# Fitting a minibinder to a tail assembly chaperone

The surface that this 93-residue minibinder covers on its target, a tail assembly chaperone from *Corynebacterium*, is largely helical. It mixes hydrophobic side chains, including isoleucine, phenylalanine and methionine, with polar and charged ones that offer hydrogen bonds and salt bridges.

Target sequence: MAAKKNAKKNTKPTNDWFNYTTSNGDDITLPPIDSIITVGDRRRAKRDGLDDEDFSWMILERAADKSDDGTLDVIDNMHMDEFNTFMQDWSEGGDKS

Starting binder: SEEEIREMAQEIVEVARRKGPESIADFNLLLPWNFSFEEAVEVKRRAIKELGLTLEQSEELYRKLARFFAIFSPDADPERNERIVERALREAQ

This is the structural model for those sequences.
């Protein structure tokens, strides 16, 4: 049920979604990273002076809003070294080439 | 700063010696938060040199770094960043 598709997530793309299991055994499913950011998001972030950390959180929170309830809480409880791995893996998992 | 570059490169090397060179890419999140792209490439260049990685490994690490900046840095300049990577690869040969 958790990582498997169900009717509650009926707007998700098929099996392109990114799956990650934390060291504590919690499962995370996020939309592909390419489905989150647009050219306009970058332009507006630049215009508004968002630093890289702020922009990273904006992207992650937007993705978490499209995911199961509690996803951001699971992410918030990661130690930084796991968070680094998770973000790197997500960046690669959303890339088709 | 030079001190921050040296410290990050040293940490990458230490972790890569324990966990293997695959771990180097996992530092990519910290780099745009703390460094310009040019500085981030220098961090990687120092770690690559210390670990004696191949050109193929280096190209892959720089490709991942550039992609990470393109996604998570609103100020990313792909043309400038490509030139920085090309220079780093030329200097490695």
């Amino acid at each position: 049920m958790a990582a498997k598709k169900n009717a509650k997530k009926n707007t998700k793309p098929t099996n392109d979604w990114f799956n990650y299991t934390t060291s504590n055994g919690d499962d995370i499913t996020l939309p592909p990273i390419d489905s989150i950011i647009t050219v306009g998001d970058r332009r507006r972030a630049k215009r508004d002076g968002l630093d890289d950390e702020d922009f990273s959180w904006m992207i992650l929170e937007r993705a978490a809003d499209k995911s199961d309830d509690g996803t951001l809480d699971v992410i918030d409880n990661m130690h930084m070294d796991e968070f680094n791995t998770f973000m790197q893996d997500w960046s690669e998992g959303g890339d088709k080439s | 700063s030079e001190e921050e570059i040296r410290e990050m490169a040293q940490e990458i090397v230490e972790v890569a010696r324990r966990k293997g060179p695959e771990s180097i890419a996992d530092f990519n999140l910290l780099l745009p938060w703390n460094f310009s792209f040019e500085e981030a490439v220098e961090v990687k260049r120092r770690a690559i040199k210390e670990l004696g990685l191949t050109l193929e490994q280096s190209e892959e690490l720089y490709r991942k770094l550039a992609r990470f900046f393109a996604i998570f840095s609103p100020d990313a300049d792909p043309e400038r960043n490509e030139r920085i990577v090309e220079r780093a690869l030329r200097e490695a040969q």

The binder's second helix lies against target residues including Asp52, Ser56, Asn84 and Gln88. Its fourth helix meets target Ile33, Met87 and Ser91, and the following loop reaches target Arg42, Ala45 and Phe55.

The structures and binding effects here are a prediction model's plausible guesses, not measurements. Each mutant is made from and compared with the incumbent, the best design so far.

## Mutant 1

Changing binder aspartate 26 to leucine, in the second helix, is predicted to be harmful. Leucine still rests against target Thr85 and removes a negative charge near target Asp89, but gives up the hydrogen bond to Thr85. A hydrophobic side chain probably suits these polar surroundings poorly.

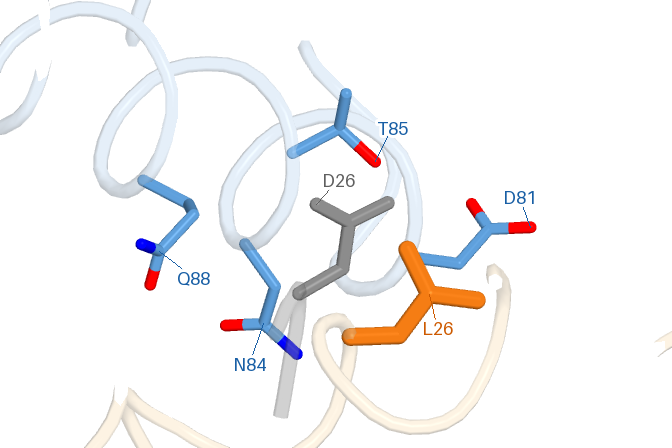
Aspartate 26 (gray) to leucine (orange), with target Asp81, Asn84, Thr85 and Gln88 in blue. Throughout, dashed lines are the polar contacts of just the one model drawn; the text follows the consensus of the predictions, so the two can differ.

## Mutant 2

The edit of proline 74 to valine, in the binder's loop, is expected to give a much stronger binder. Valine keeps proline's contacts with target Ala45 and Phe55, adds Lys46, and trades packing against Asp52 for a backbone hydrogen bond. Unlike proline, it has a backbone NH to donate, which may explain part of the gain. Binder Phe72 also reaches target Trp90, and binder Asp75 forms a salt bridge with target Lys46. This mutant becomes the incumbent.

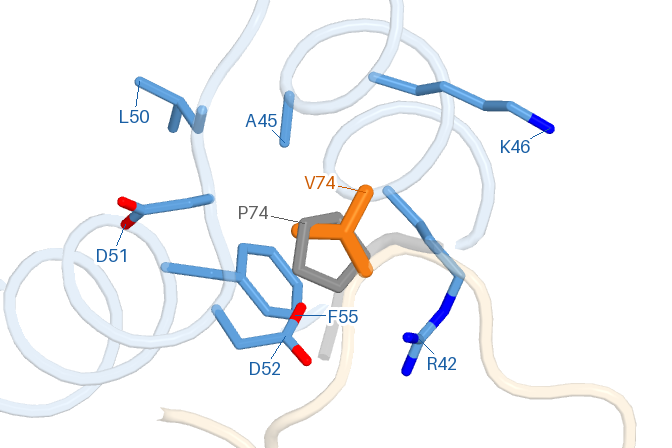
Proline 74 to valine, with target Ala45, Lys46, Asp52 and Phe55.

## Mutant 3

Binder aspartate 26 to asparagine is predicted to be harmless, though no improvement. The amide retains both the packing and the hydrogen bond with target Thr85. Removing the charge near target Asp89 seems to matter little, and the edit is not kept.

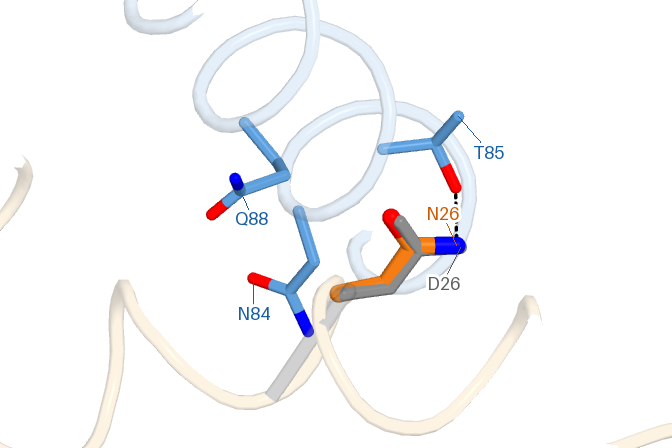
Aspartate 26 to asparagine, beside target Asn84, Thr85 and Gln88.

## Mutant 4

Editing leucine 30 to glutamine, in the binder's second helix, leaves predicted binding about the same. Either side chain only grazes target Asn84, so polarity probably counts for little here. The incumbent stays.

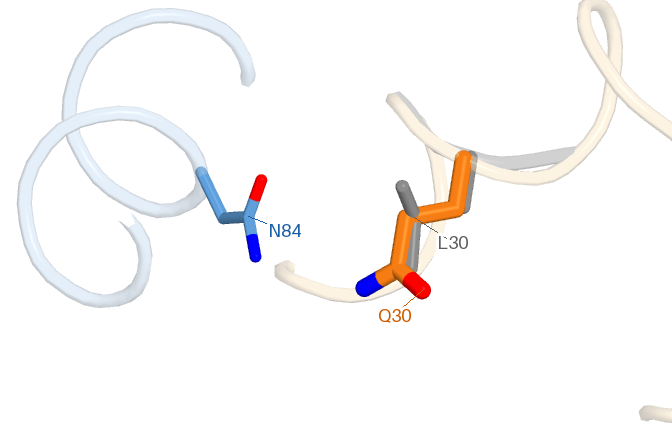
Leucine 30 to glutamine, near target Asn84.

## Mutant 5

This binder combines alanine 70 to glutamine, isoleucine 71 to phenylalanine and valine 74 to asparagine, and is expected to be much weaker. In the fourth helix, Gln70 keeps the backbone hydrogen bond to target Arg42, and Phe71 adds contacts with target Asp34 and Ile37. Asn74 bonds to the backbone of target Leu50 but leaves Ala45 and Lys46. The salt bridge to target Glu92 passes from binder Lys64 to Arg63, and binder Phe72 loses target Ile59. Lost packing may outweigh the additions, but no single edit can be blamed.

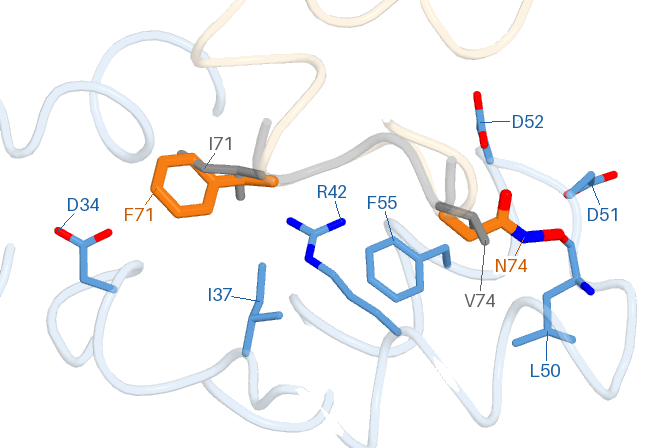
Valine 74 to asparagine and isoleucine 71 to phenylalanine, with target Asp34, Ile37, Leu50, Asp52 and Phe55.

## Mutant 6

Together, asparagine 28 to tyrosine, proline 32 to serine and tryptophan 33 to arginine, all in the binder's second helix, are predicted to be very harmful. Tyr28 loses the hydrogen bond to target Gln88, and Ser32 scarcely reaches target Asp52. Where tryptophan spreads over target Asp52, Glu53, Ser56 and Trp57 and hydrogen-bonds to Ser56, arginine engages only Glu53. Its salt bridge there seems poor compensation for the combined losses.

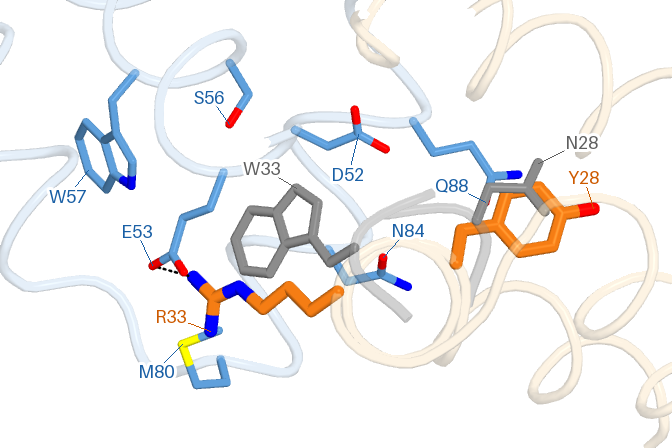
Tryptophan 33 to arginine and asparagine 28 to tyrosine, with target Glu53, Ser56, Trp57 and Gln88.

## Mutant 7

With alanine 25 to leucine, phenylalanine 68 to tryptophan and serine 73 to alanine, the binder is expected to be far weaker. Leu25 hardly meets target Gln88, and Trp68, in the fourth helix, keeps target Met87 and Gln88 but loses Ser91. Ala73 lacks serine's hydrogen bond to target Asp52, and binder Asp26 parts from target Thr85. The larger side chains may keep the helices from seating, although their effects are not separated.

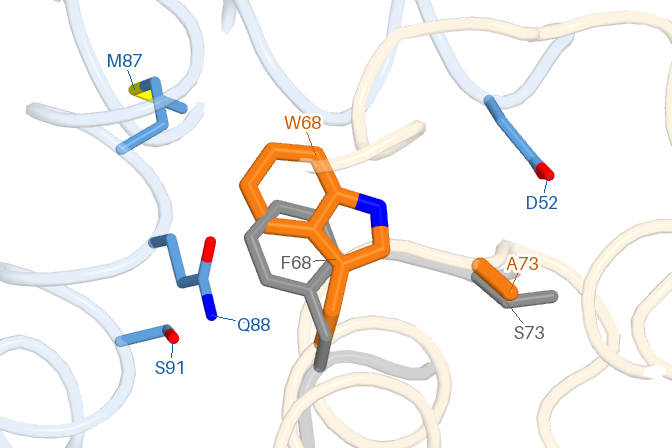
Phenylalanine 68 to tryptophan and serine 73 to alanine, with target Asp52, Met87, Gln88 and Ser91.

## Mutant 8

Trimming alanine 25 to glycine, in the binder's second helix, is predicted to be harmful. Alanine's methyl group sits against target Gln88, and glycine all but loses that contact. Glycine also tends to destabilize helices, which may add to the cost.

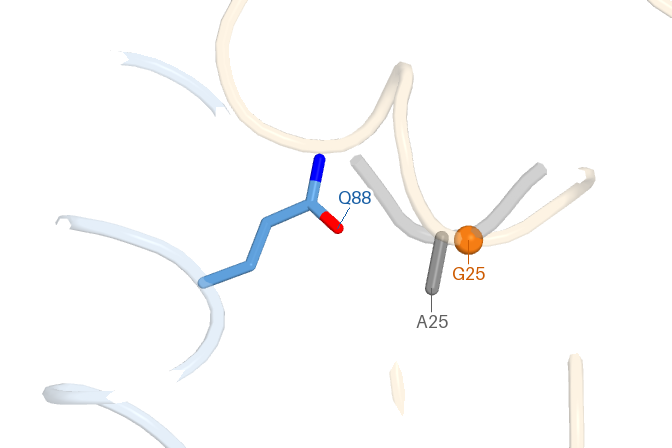
Alanine 25 to glycine, beside target Gln88.

## Mutant 9

Leucine 30 to histidine, valine 74 to lysine and aspartate 75 to asparagine are expected to make a much weaker binder. His30 stays at the fringe, by target Asn84. Lys74 keeps valine's contacts and adds target Leu50, but Asn75 loses the salt bridge to target Lys46. Binder Asn28 and Pro32 also lose their packing. A more positive loop may be unwelcome beside target Lys46, though these combined edits cannot establish that.

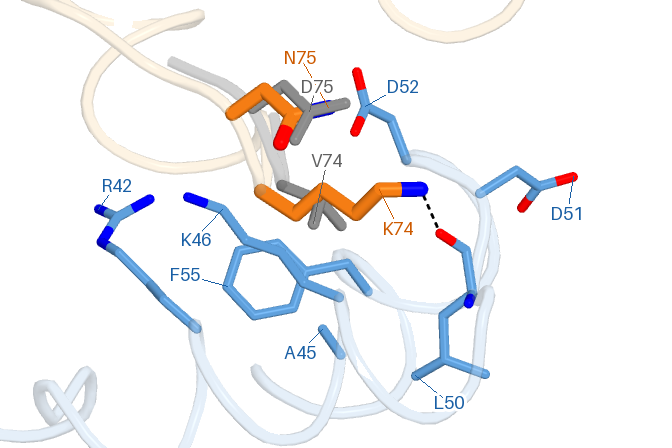
Valine 74 to lysine and aspartate 75 to asparagine, with target Lys46, Leu50, Asp52 and Phe55.

## Mutant 10

Leucine 29 to asparagine, in the binder's second helix, is predicted to be very harmful. Leucine's packing against target Phe83, Asn84 and Met87 gives way to a hydrogen bond with Asn84. Nearby contacts shift: binder Asp26 leaves target Thr85, while binder Ala25 and Phe27 make backbone hydrogen bonds to target Gln88. In this setting, the new bonds apparently do not repay the lost packing.

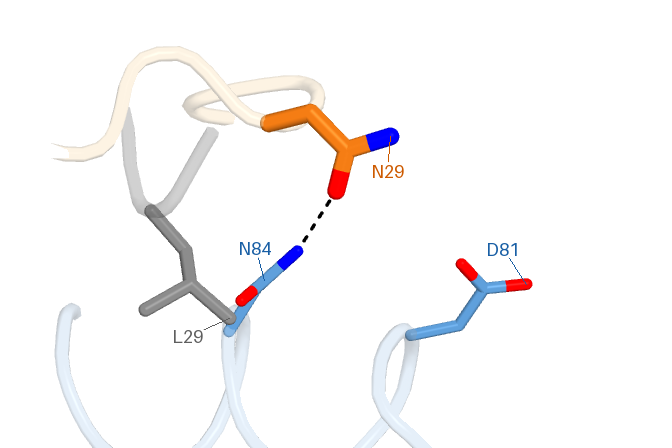
Leucine 29 to asparagine, with the old binder laid onto the new pose beside target Asp81 and Asn84.

## Mutant 11

Combining alanine 25 to aspartate, arginine 67 to phenylalanine and valine 74 to tyrosine is expected to weaken the binder greatly. No reliable bound arrangement emerges, so new contacts cannot explain the result. In the incumbent, Arg67 of the fourth helix forms a salt bridge with target Asp34 and a hydrogen bond to the backbone of target Ser91. A phenylalanine side chain can make neither.

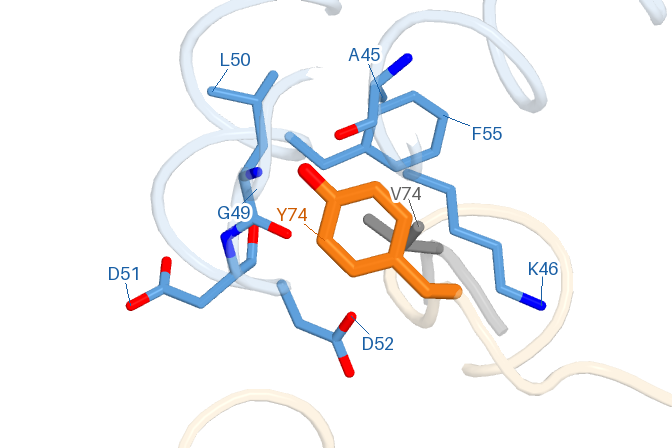
Valine 74 to tyrosine, with the mutant laid onto the incumbent's pose near target Ala45, Lys46, Leu50 and Phe55.

## Mutant 12

In the binder's loop, aspartate 75 to histidine is predicted to be neutral. Histidine leans against target Lys46 in place of the salt bridge, suggesting that the charge pair is dispensable. The incumbent keeps its aspartate.

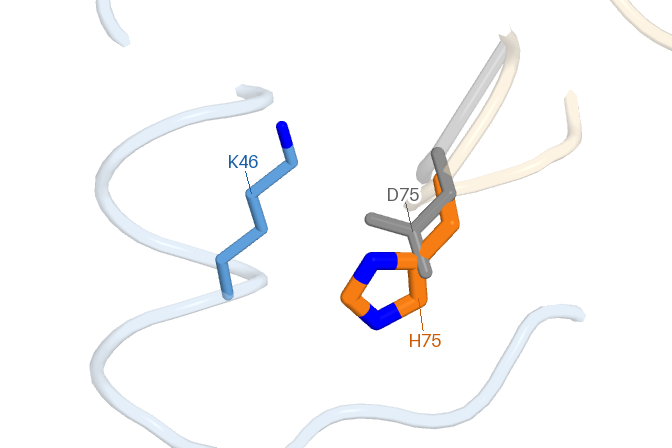
Aspartate 75 to histidine, beside target Lys46.

## Mutant 13

Enlarging valine 74 to tryptophan is expected to yield a far weaker binder. Tryptophan still touches target Ala45, Lys46 and Phe55, and gains hydrogen bonds with Arg42 and the Leu50 backbone, but loses the backbone bond to Asp52. Binder Asp75 gives up target Lys46 and approaches the like charge of target Asp52. The bulky ring probably displaces the loop.

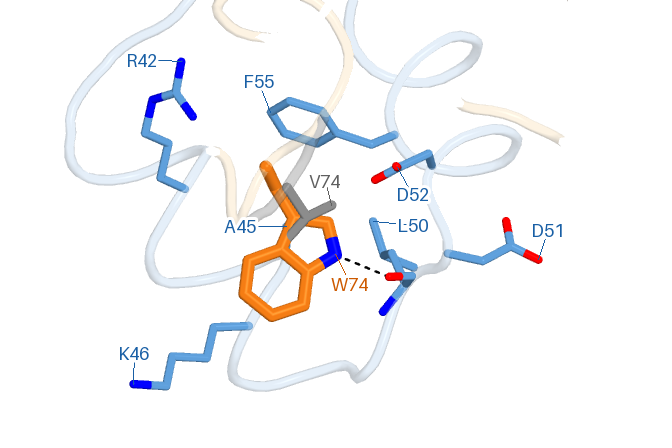
Valine 74 to tryptophan, with target Arg42, Lys46, Leu50, Asp52 and Phe55.

## Mutant 14

Together, aspartate 26 to asparagine, leucine 29 to asparagine and proline 32 to valine, all in the binder's second helix, are predicted to be helpful. Asn26 touches target Thr85 without the hydrogen bond, and the like-charge pairing with target Asp89 is gone. Asn29 loses target Phe83 but hydrogen-bonds to Asn84 while packing against it and Met87. Val32 meets target Asp52 as proline does, and binder Trp33 shifts from that residue to target Phe83.

Compare mutant 10, where Asn29 alone is very harmful in the prediction. Removing a proline may let the helix settle so that asparagine fits, but Val32 is not tested alone. All three edits enter the new incumbent.

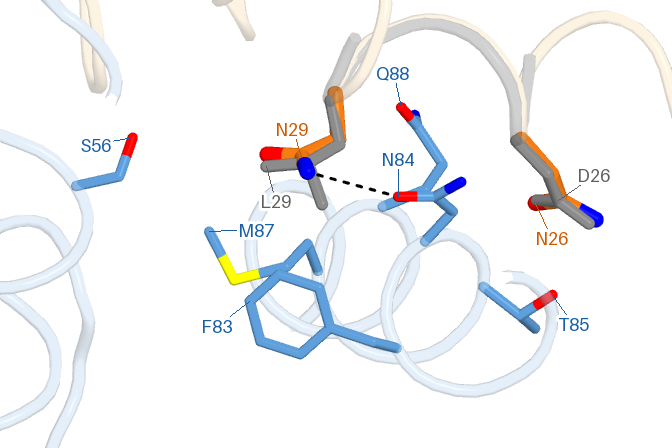
Leucine 29 to asparagine and aspartate 26 to asparagine, with target Phe83, Asn84, Thr85 and Met87.

## Mutant 15

The binder edits asparagine 26 to histidine, leucine 30 to arginine and isoleucine 48 to methionine are predicted to be harmless but bring no gain. His26 keeps target Thr85 and adds Gln88, Arg30 merely brushes target Asn84, and position 48, in the third helix, has no stable target contact before or after. These positions appear tolerant, and the incumbent stands.

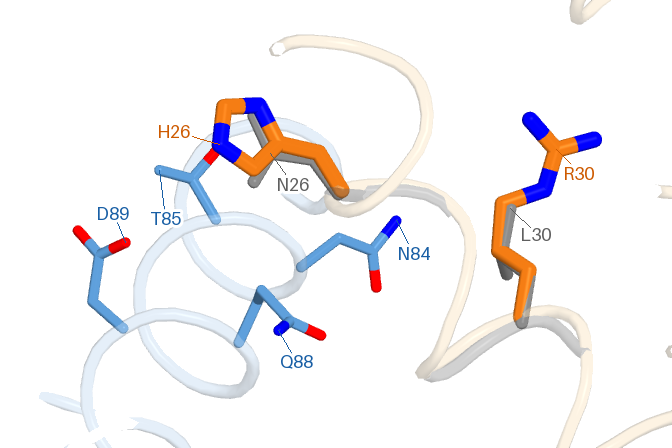
Asparagine 26 to histidine and leucine 30 to arginine, with target Asn84, Thr85, Gln88 and Asp89.

## Mutant 16

Changing serine 73 to aspartate, in the loop, is expected to leave the binder about as strong. The backbone bond to target Arg42 survives, while the hydrogen bond to target Asp52 becomes a contact between like charges. Binder Trp33 also regains target Asp52, so added packing may offset the repulsion. The edit is not kept.

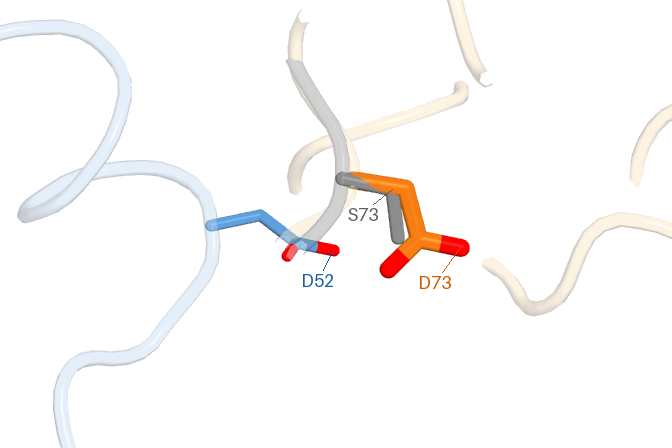
Serine 73 to aspartate, beside target Asp52.

## Mutant 17

A binder with alanine 25 to glycine, isoleucine 48 to phenylalanine and valine 74 to proline is expected to be weaker. Gly25 nearly loses target Gln88, Phe48 makes no lasting target contact, and Pro74 forfeits target Lys46 and the backbone bond to Asp52. Although binder Trp33 gains target Trp57 and Met80, mutants 2 and 8 suggest that proline and glycine both carry a cost.

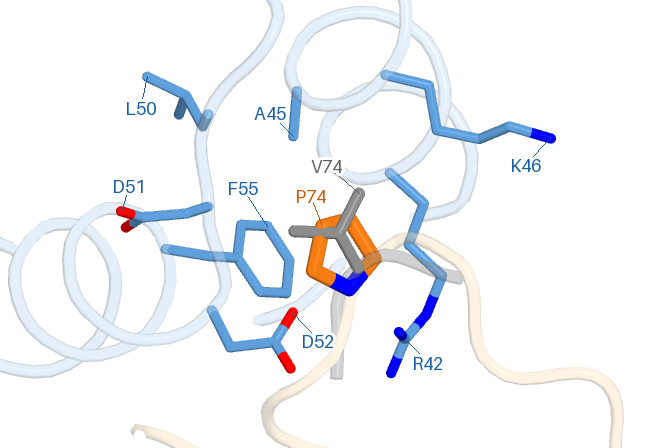
Valine 74 to proline, with target Ala45, Lys46, Asp52 and Phe55.

## What the target wants from a binder

The best design is mutant 14, expected to be a much stronger binder than the start. It carries proline 74 to valine, aspartate 26 to asparagine, leucine 29 to asparagine and proline 32 to valine.

Final binder: SEEEIREMAQEIVEVARRKGPESIANFNNLLVWNFSFEEAVEVKRRAIKELGLTLEQSEELYRKLARFFAIFSVDADPERNERIVERALREAQ

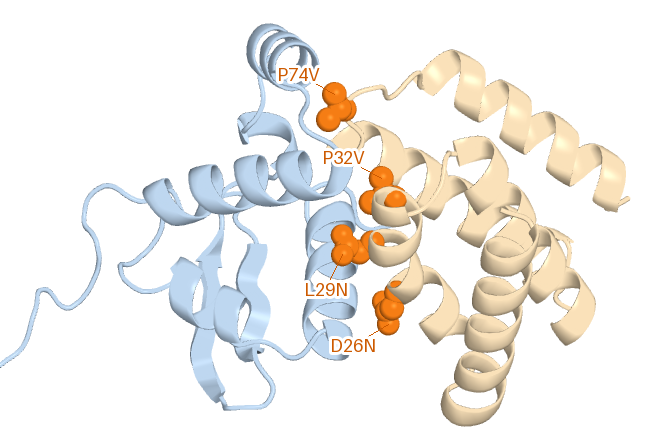
The final complex, with the target pale blue, the binder pale orange and side chains that differ from the start as orange spheres.

The predictions most clearly favor a compact hydrophobic residue at binder position 74, packed against target Ala45, Lys46 and Phe55 with its backbone free to bond to Asp52. Valine does better than proline or tryptophan, while asparagine, lysine and tyrosine appear only in unfavorable combinations.

In the binder's second helix, they favor alanine over glycine at 25 and a polar residue over leucine at 26. Position 29 seems to need contact with target Met87, which leucine supplies, as does asparagine when accompanied by Asn26 and Val32. Binder positions 30, 48, 73 and 75 tolerate some change.

The modelled interface also rests on binder Trp33, Phe68, Ile71 and Phe72, whose hydrophobic side chains cover target Ile33, Ile59, Phe83, Met87 and Trp90. Polar links join binder Asn28 to target Gln88 and binder Arg67 to target Asp34. None of these positions is edited alone, but every combination that alters one fares much worse. The predictions favor preserving this core, avoiding extra bulk where the fit is already close, and judging each edit together with its neighbors.